Antibody edits at a charged surface of a Spiroplasma protein

A surface rich in lysines, acids and asparagines is comfortable in water, so an antibody that covers it must replace the hydrogen bonds it displaces while fitting the few hydrophobic side chains in between. This was the problem posed by a largely helical site on a DUF1904 family protein from Spiroplasma.

The target sequence was: MPIFSFRGVPEEKVREYYNKVDEIGKLINANVKKIVFWFEPYKLIGDSRQENAILVKVDWIGRPLKQELLAKHIQENFSNYSDNIYVQFNEVNNFLYLNGVCVG

The starting antibody Fv was: VH: QVQLQQSGPRLVRPSQTLSLTCAISGDSVTNSVRGWNWIRQSPSRGLEWLGYTYYISRWHNDYAVSVKSRITVNPDTSRNQFTLQLNSVTPEDTALYYCARIYTSSRLDYWGQGTLVTVSS VL: QSALTQPASVSGSPGQSITISCTGTSSEPEYEMPASWYQQHPDKAPKVLLYYTDIRASGVSSRFSGSKSGNTASLTISGLQAEDQADYHCSSWTPDDSLVFGGGTKLTVL

In silico complex, binder last:
């Protein structure tokens, strides 16, 4: 289940990006029903050159052939909102449980 | 209503290139939530996906490993169609060839009528 | 890369329920995605029945249902009818971004 976490971008823009979830699922060969977005209303603490930084974290089972394609897709979508768009991939196993049942 | 109409030769000589065309009506080859596939069927191999093309910001292709060195699937946006080229064919490439649309990555929901291609001297 | 394994044939009488299995060779069944099922009558192109394991395509009877357990997807046809006699194919994406089909199952209705 690909889980996307968005920091440094307004919730409205995250919702707009989710409208492309079918396209994202096509791009990475993922079950669209299992793609989840989290909006994280965190503030960056650090160098002023990074105040507009966007961080997108993707927790997934790993798709090495599609990883760069997804990173570029995210970059293209948010390029008008920041010059500093970080995309970090975090490989996880496929044992996600919902109410005690494995749903992958 | 979406329709896929196939065309192309039905007899190809060994070592030549098999070329087929699939014309699309009721949809666009550039729609980013579709993929445009070639699939073949033979008694010995059943259904075999060969590859597809799709457009998200730019054109992409994925091909089955078994044919990757010989296959090209190309879109033609001006004619709203896509083509199969399969190089260096052998009699083992004899099959019923289908074009098909995939919606997202979930389902092959529209298929062409099929073209039986024989590879023979 | 792993093939999807289906029984070569199954049979049933009108009104019965039958199940066709589709098994991947991987021990990680959540990599088989999305599982989809196709019905093919003689001399016709395949027609999608189910996708995402258990979602029926538009116009498909509720007699067709899907499930998954481990690395095995299942198609169940309840209230079997003569027109259900056809070949049935499962399909899934592999981890290397190939779409694969099972070998197909010929359903015979008595």
């Amino acid at each position: 289940m690909p889980i996307f976490s968005f920091r440094g971008v307004p919730e409205e823009k995250v919702r707009e990006y989710y409208n492309k979830v079918d396209e994202i699922g096509k791009l990475i060969n993922a079950n669209v029903k299992k793609i989840v977005f989290w909006f994280e209303p965190y503030k960056l603490i650090g160098d002023s050159r990074q105040e507009n930084a966007i961080l997108v974290k993707v927790d997934w089972i790993g798709r090495p052939l599609k990883q760069e394609l997804l990173a570029k897709h995210i970059q293209e979508n948010f390029s008008n909102y920041s010059d500093n768009i970080y995309v970090q991939f975090n490989e996880v196993n496929n044992f996600l449980y919902l109410n005690g049942v494995c749903v992958g | 209503q979406v329709q896929l109409q196939q065309s192309g030769p039905r007899l190809v000589r060994p070592s030549q290139t098999l070329s087929l065309t699939c014309a699309i009506s009721g949809d666009s080859v550039t729609n980013s939530v579709r993929g445009w596939n070639w699939i073949r069927q033979s008694p010995s191999r059943g259904l075999e996906w060969l590859g597809y093309t799709y457009y998200i910001s730019r054109w992409h292709n994925d091909y089955a490993v078994s044919v990757k060195s010989r296959i090209t699937v190309n879109p033609d946006t001006s004619r709203n169609q896509f083509t199969l080229q399969l190089n260096s064919v052998t009699p083992e490439d004899t099959a019923l060839y289908y074009c098909a649309r995939i919606y997202t990555s979930s389902r092959l929901d529209y298929w062409g009528q099929g073209t039986l291609v024989t590879v023979s001297s | 890369q792993s093939a999807l394994t289906q029984p070569a044939s199954v049979s049933g009488s009108p009104g019965q329920s039958i199940t066709i299995s589709c098994t991947g060779t991987s021990s990680e069944p959540e990599y088989e995605m999305p599982a989809s099922w196709y019905q093919q009558h003689p001399d016709k192109a395949p027609k999608v029945l189910l996708y995402y394991t258990d979602i029926r395509a538009s116009g498909v009877s509720s007699r067709f249902s899907g499930s998954k357990s481990g690395n095995t997807a299942s198609l169940t046809i309840s209230g079997l009818q003569a027109e259900d006699q056809a070949d049935y194919h499962c399909s899934s994406w592999t981890p290397d971004d190939s779409l694969v089909f099972g070998g197909g199952t010929k359903l015979t209705v008595l």

All structures and outcomes here were computed rather than measured, and real binding may differ. Antibody residues are marked HC (heavy chain) or LC (light chain) and numbered sequentially along each chain. Each mutant was compared with the reference, the best design up to that point, beginning with the starting Fv.

When LC Asp97→His was made, predicted recognition of the target deteriorated sharply. In CDR-L3, the aspartate had hydrogen-bonded to target Asn29 and rested against target Lys66. The mutant could not be placed reliably on the target, so its contacts were unknown, but a bulkier, mostly neutral ring probably suited that amide and lysine less than a carboxylate did.

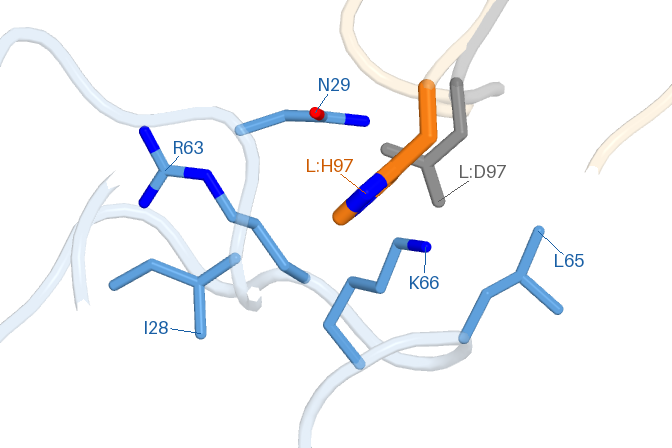
LC Asp97→His overlaid on the earlier pose, with the old side chain gray, the new one orange and target residues, including Asn29 and Lys66, blue. Only one of the repeated predictions is pictured each time, with dashes for its possible hydrogen bonds; some don't hold up in repeat predictions, and the text doesn't count them.

With HC Tyr54→Asp in place, the binder was predicted to fall far below the reference. This CDR-H2 tyrosine had lain against target Lys26 and hydrogen-bonded to target Lys66. An acid might seem a natural partner for two lysines, yet no dependable complex emerged. Aspartate probably lacked both the ring's packing surface and its reach.

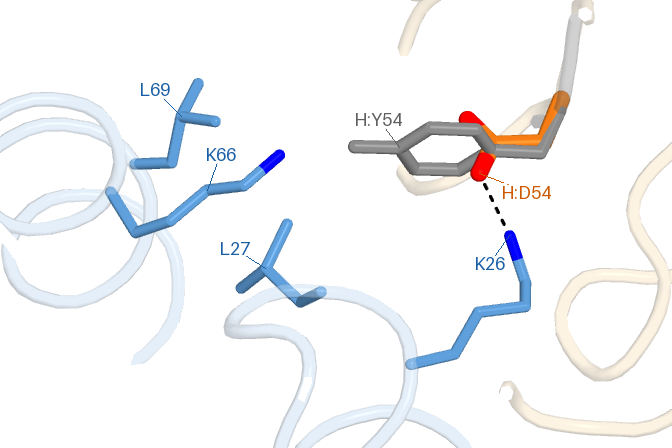
HC Tyr54→Asp with target Lys26, Leu27, Lys66 and Leu69.

With HC Tyr103→Asp, the modelled binder appeared to underperform the reference by a wide margin. The CDR-H3 tyrosine had only grazed target Asp22, and the mutant's position was uncertain. Repulsion between acids was conceivable, but so faint a contact did not explain so large a loss.

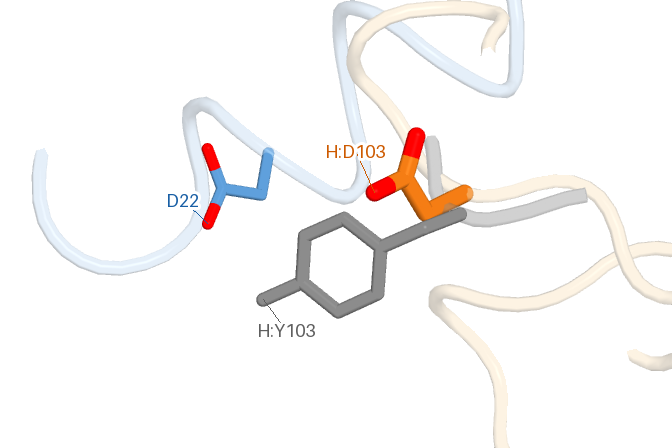
HC Tyr103→Asp overlaid on the earlier pose beside target Asp22.

Once HC Ser105→Gly was made, recognition was expected to deteriorate severely. This CDR-H3 serine had hydrogen-bonded to target Lys26 and Asn29, whereas the mutant had no trustworthy bound arrangement. Glycine has no hydroxyl and makes a backbone more flexible, and either difference could have mattered.

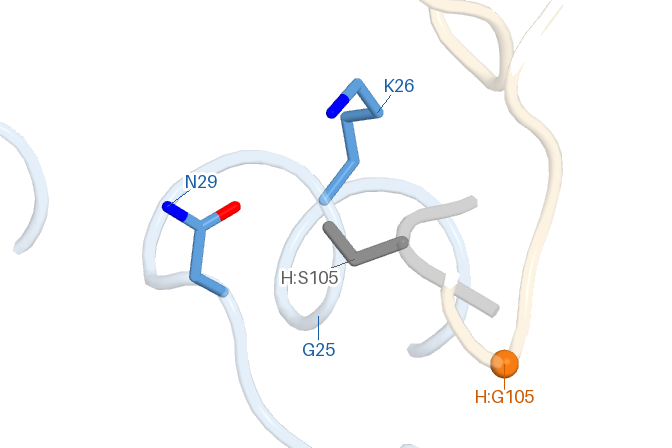
HC Ser105→Gly overlaid on the earlier pose near target Gly25, Lys26 and Asn29.

Carrying HC Gly35→Trp, the binder greatly underperformed the reference in the prediction. The CDR-H1 glycine had just brushed target Lys26, and with tryptophan no convincing complex was found. There was probably too little room for an indole where only a hydrogen had been.

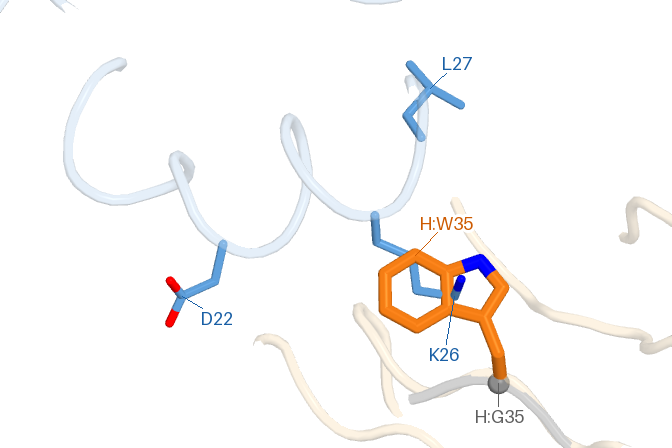
HC Gly35→Trp overlaid on the earlier pose near target Asp22, Lys26 and Leu27.

With HC Tyr103→Lys in place, computed binding appeared far weaker than that of the reference. Lysine could in principle have paired with target Asp22, but this mutant also lacked a reliable placement. Since both charges fared badly, the likelier cause was loss of the tyrosine, whose ring may have supported the shape of CDR-H3.

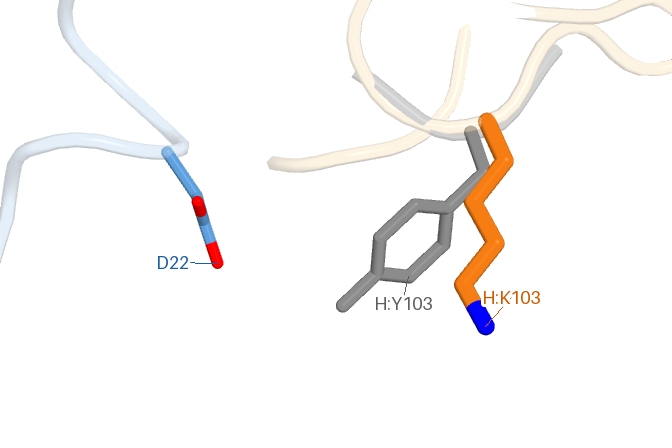
HC Tyr103→Lys beside target Asp22.

When LC Asp96→Val was made, predicted recognition continued essentially unaltered. The CDR-L3 aspartate had scarcely reached target Leu65, and valine nestled against it. However, HC His60 lost its contact with target Leu69, as did LC Tyr31 with target Ile61. The gain and losses may have cancelled, and the starting Fv remained the reference.

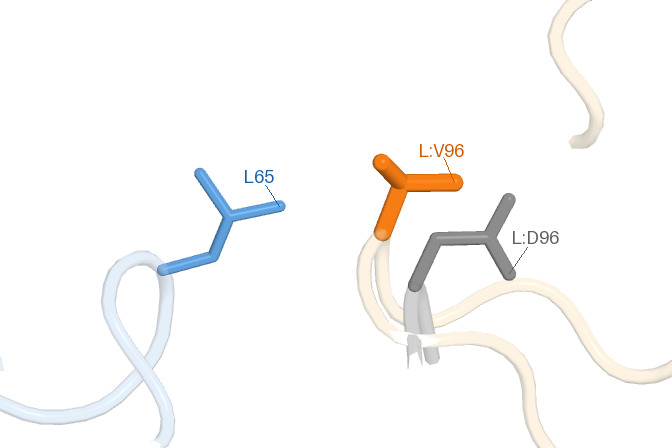
LC Asp96→Val beside target Leu65.

With LC Pro34→Asp in place, the binder was predicted to outperform the reference. The CDR-L1 proline had made no lasting contact, whereas aspartate formed a salt bridge with target Lys34 and both touched and hydrogen-bonded to target Asn31. Supplying a partner for these two polar groups probably explained the gain. Elsewhere, LC Glu32 also paired with target Lys34, LC Pro29 met target Phe95 and HC Tyr54 met target Leu27, although LC Tyr31 left target Ile61. The edit was carried forward.

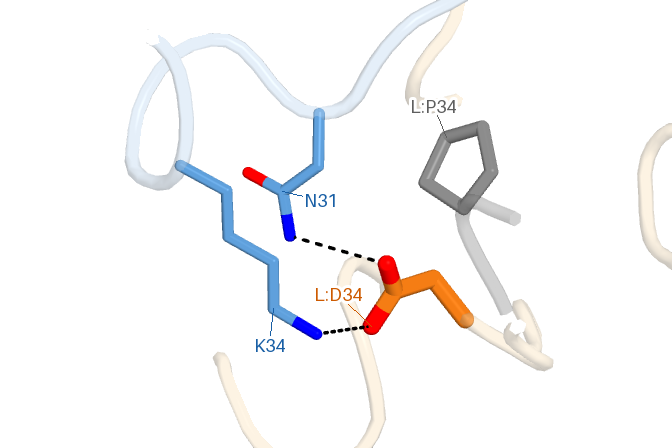
LC Pro34→Asp with target Asn31 and Lys34.

With HC Arg58→Lys, the modelled binder appeared to match the reference. The CDR-H2 arginine had sat near the like charge of target Lys72, while lysine made no consistent contact. Exchanging one positive side chain for another apparently offered little, and arginine stayed.

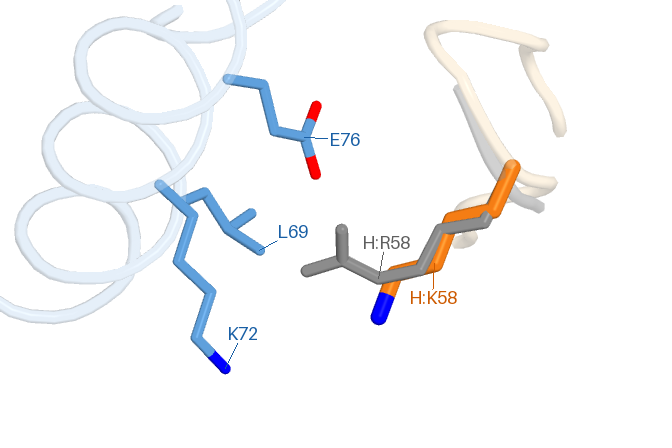
HC Arg58→Lys with target Leu69, Lys72 and Glu76.

After HC Ile56→His, predicted recognition deteriorated steeply. The CDR-H2 isoleucine had fitted against target Glu23, Lys26 and Leu27, and the mutant yielded no credible complex. Even charged residues have hydrocarbon stems, and these, together with the leucine, probably suited a branched aliphatic group better than a polar ring.

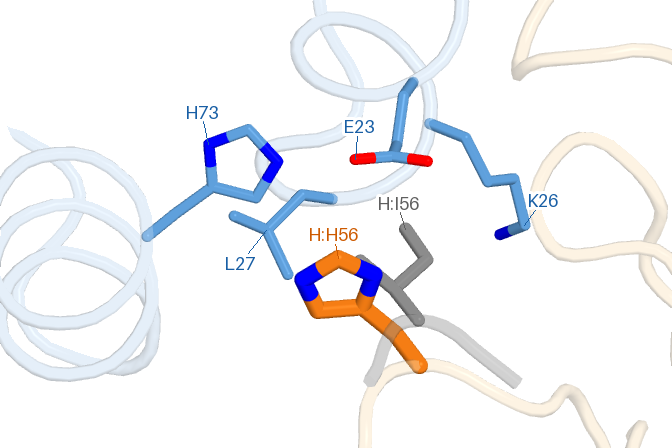
HC Ile56→His with target Glu23, Lys26, Leu27 and His73.

With LC Pro95→Arg in place, the binder was expected to outperform the reference. Proline at this CDR-L3 position had not engaged the target steadily. Arginine hydrogen-bonded to the backbone of target Ile61 and Gly62 and formed a salt bridge with target Glu91. Its length and its several hydrogen-bond donors seemed to outweigh a lost contact between HC Val33 and target Glu23. The edit joined LC Asp34 in the reference.

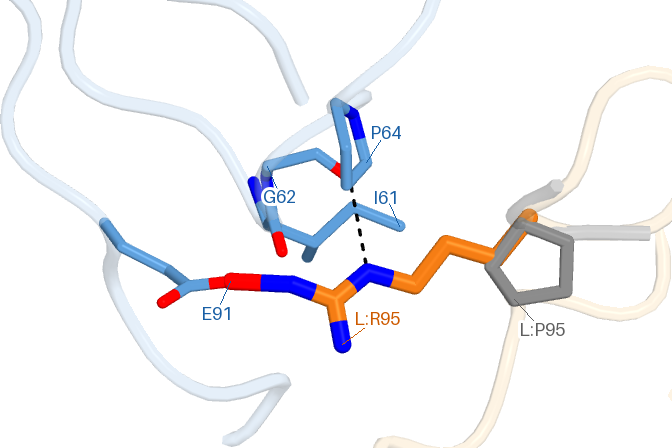
LC Pro95→Arg with target Ile61, Gly62, Pro64 and Glu91.

When LC Tyr52→Gln was made, computed recognition deteriorated. The CDR-L2 tyrosine had spanned target Asn31, Val32 and Lys33 and hydrogen-bonded to the valine's backbone. Glutamine touched and hydrogen-bonded to target Asn31 alone. HC Thr104 also lost its packing against target Val32, while HC Ser105 traded a bond to the backbone of target Ala30 for bonds to target Lys26 and Asn29. The amide apparently could not replace the broad aromatic surface, and tyrosine was retained.

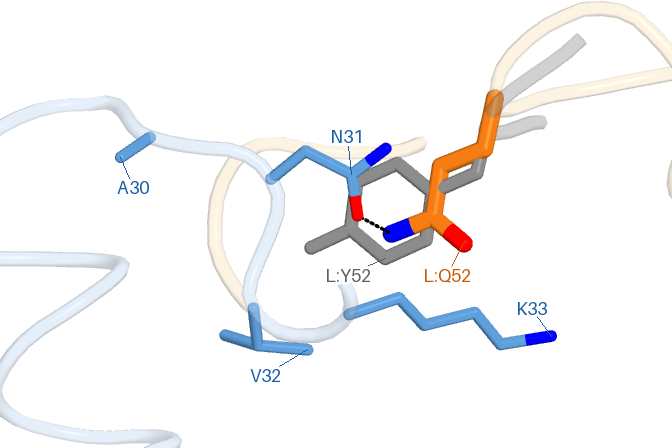
LC Tyr52→Gln with target Ala30, Asn31, Val32 and Lys33.

With LC Tyr31→Trp in place, the binder roughly matched the reference in the prediction. In that reference, the CDR-L1 tyrosine again leaned on target Ile61, whereas tryptophan used its backbone to hydrogen-bond to target Asn94. LC Glu30 lost its own backbone bond to that asparagine, LC Thr94 gained one to target Arg63, and HC Ser105 switched partners as in the preceding mutant. The rearrangement brought no evident benefit, so the edit was set aside.

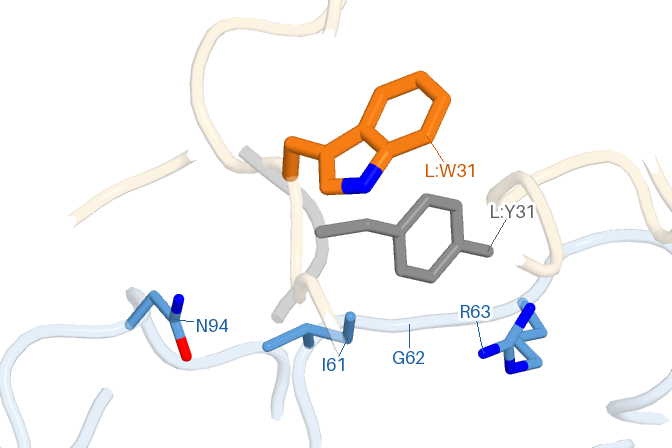
LC Tyr31→Trp with target Ile61, Gly62, Arg63 and Asn94.

With HC Tyr52→Asn, the modelled binder appeared to outbind the reference by a wide margin. The CDR-H2 tyrosine had pressed against target Lys26 and hydrogen-bonded to it and to target Asn29, while asparagine only skimmed the lysine. The gains lay elsewhere: HC Arg58 formed a salt bridge with target Glu76, HC Ile102 met target Lys26, and HC Tyr103 hydrogen-bonded to target Asp22, although LC Glu30 lost its backbone bond to target Asn94. Despite its own contacts, the large ring may have kept neighboring loops from settling onto the target. This mutant became the reference.

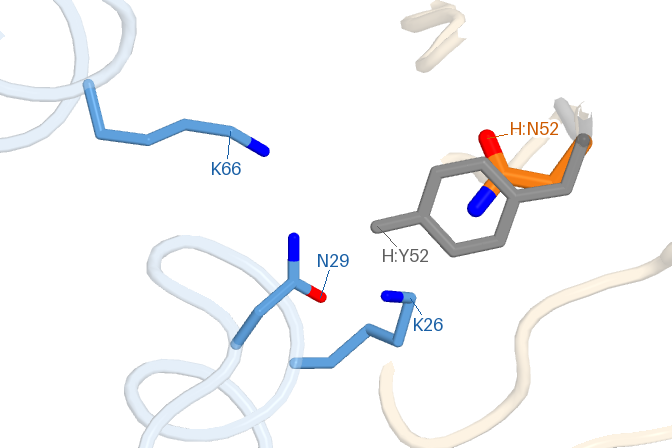
HC Tyr52→Asn with target Lys26, Asn29 and Lys66.

When LC Tyr31→Asn was made, recognition was predicted to continue much as before. By now the tyrosine made only glancing contact with target Asn94, and asparagine did the same. Since larger and smaller side chains were both tolerated, this position probably contributed little. The edit was not kept.

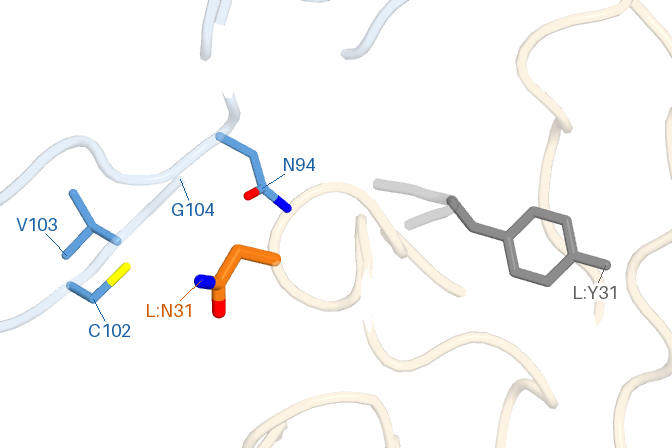
LC Tyr31→Asn near target Asn94, Cys102, Val103 and Gly104, with the earlier binder overlaid on the new pose.

The best design overall carried LC Pro34→Asp + LC Pro95→Arg + HC Tyr52→Asn and was predicted to bind far better than the starting Fv.

Its sequence was: VH: QVQLQQSGPRLVRPSQTLSLTCAISGDSVTNSVRGWNWIRQSPSRGLEWLGNTYYISRWHNDYAVSVKSRITVNPDTSRNQFTLQLNSVTPEDTALYYCARIYTSSRLDYWGQGTLVTVSS VL: QSALTQPASVSGSPGQSITISCTGTSSEPEYEMDASWYQQHPDKAPKVLLYYTDIRASGVSSRFSGSKSGNTASLTISGLQAEDQADYHCSSWTRDDSLVFGGGTKLTVL

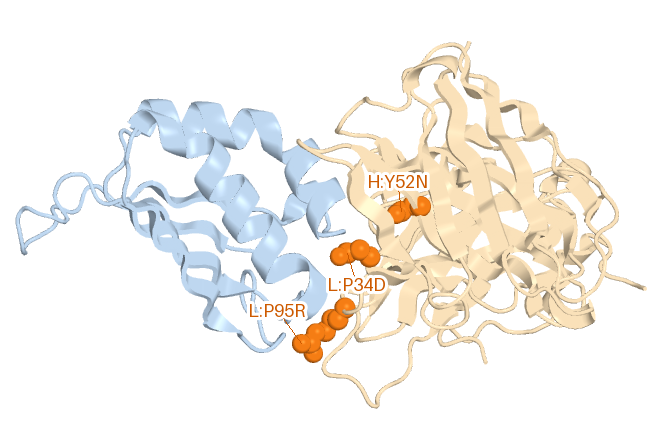
The final complex, with the target pale blue, the binder pale orange and side chains that differ from the start shown as orange spheres.

Taken together, the predictions favored charges placed where they had specific partners: an acid at LC 34 for target Asn31 and Lys34, another at LC 97 for target Asn29 and Lys66, and arginine at LC 95 for target Glu91 and the nearby backbone. They also favored broad packing surfaces, with HC Tyr54 and HC Ile56 against target Lys26 and Leu27, and LC Tyr52 along target Asn31 to Lys33. Near target Lys26, they preferred compact residues, namely HC Gly35, HC Asn52 and the hydroxyl-bearing HC Ser105, while HC 103 fared best as tyrosine. LC 31, LC 96 and HC 58 tolerated the edits tried, though HC Arg58 gained its salt bridge only after it had been tested. The predictions disfavored bulk at HC 35 and HC 52, histidine at LC 97, glycine at HC 105, and charged or polar replacements for the main packing residues, even where an opposite charge on the target lay close by.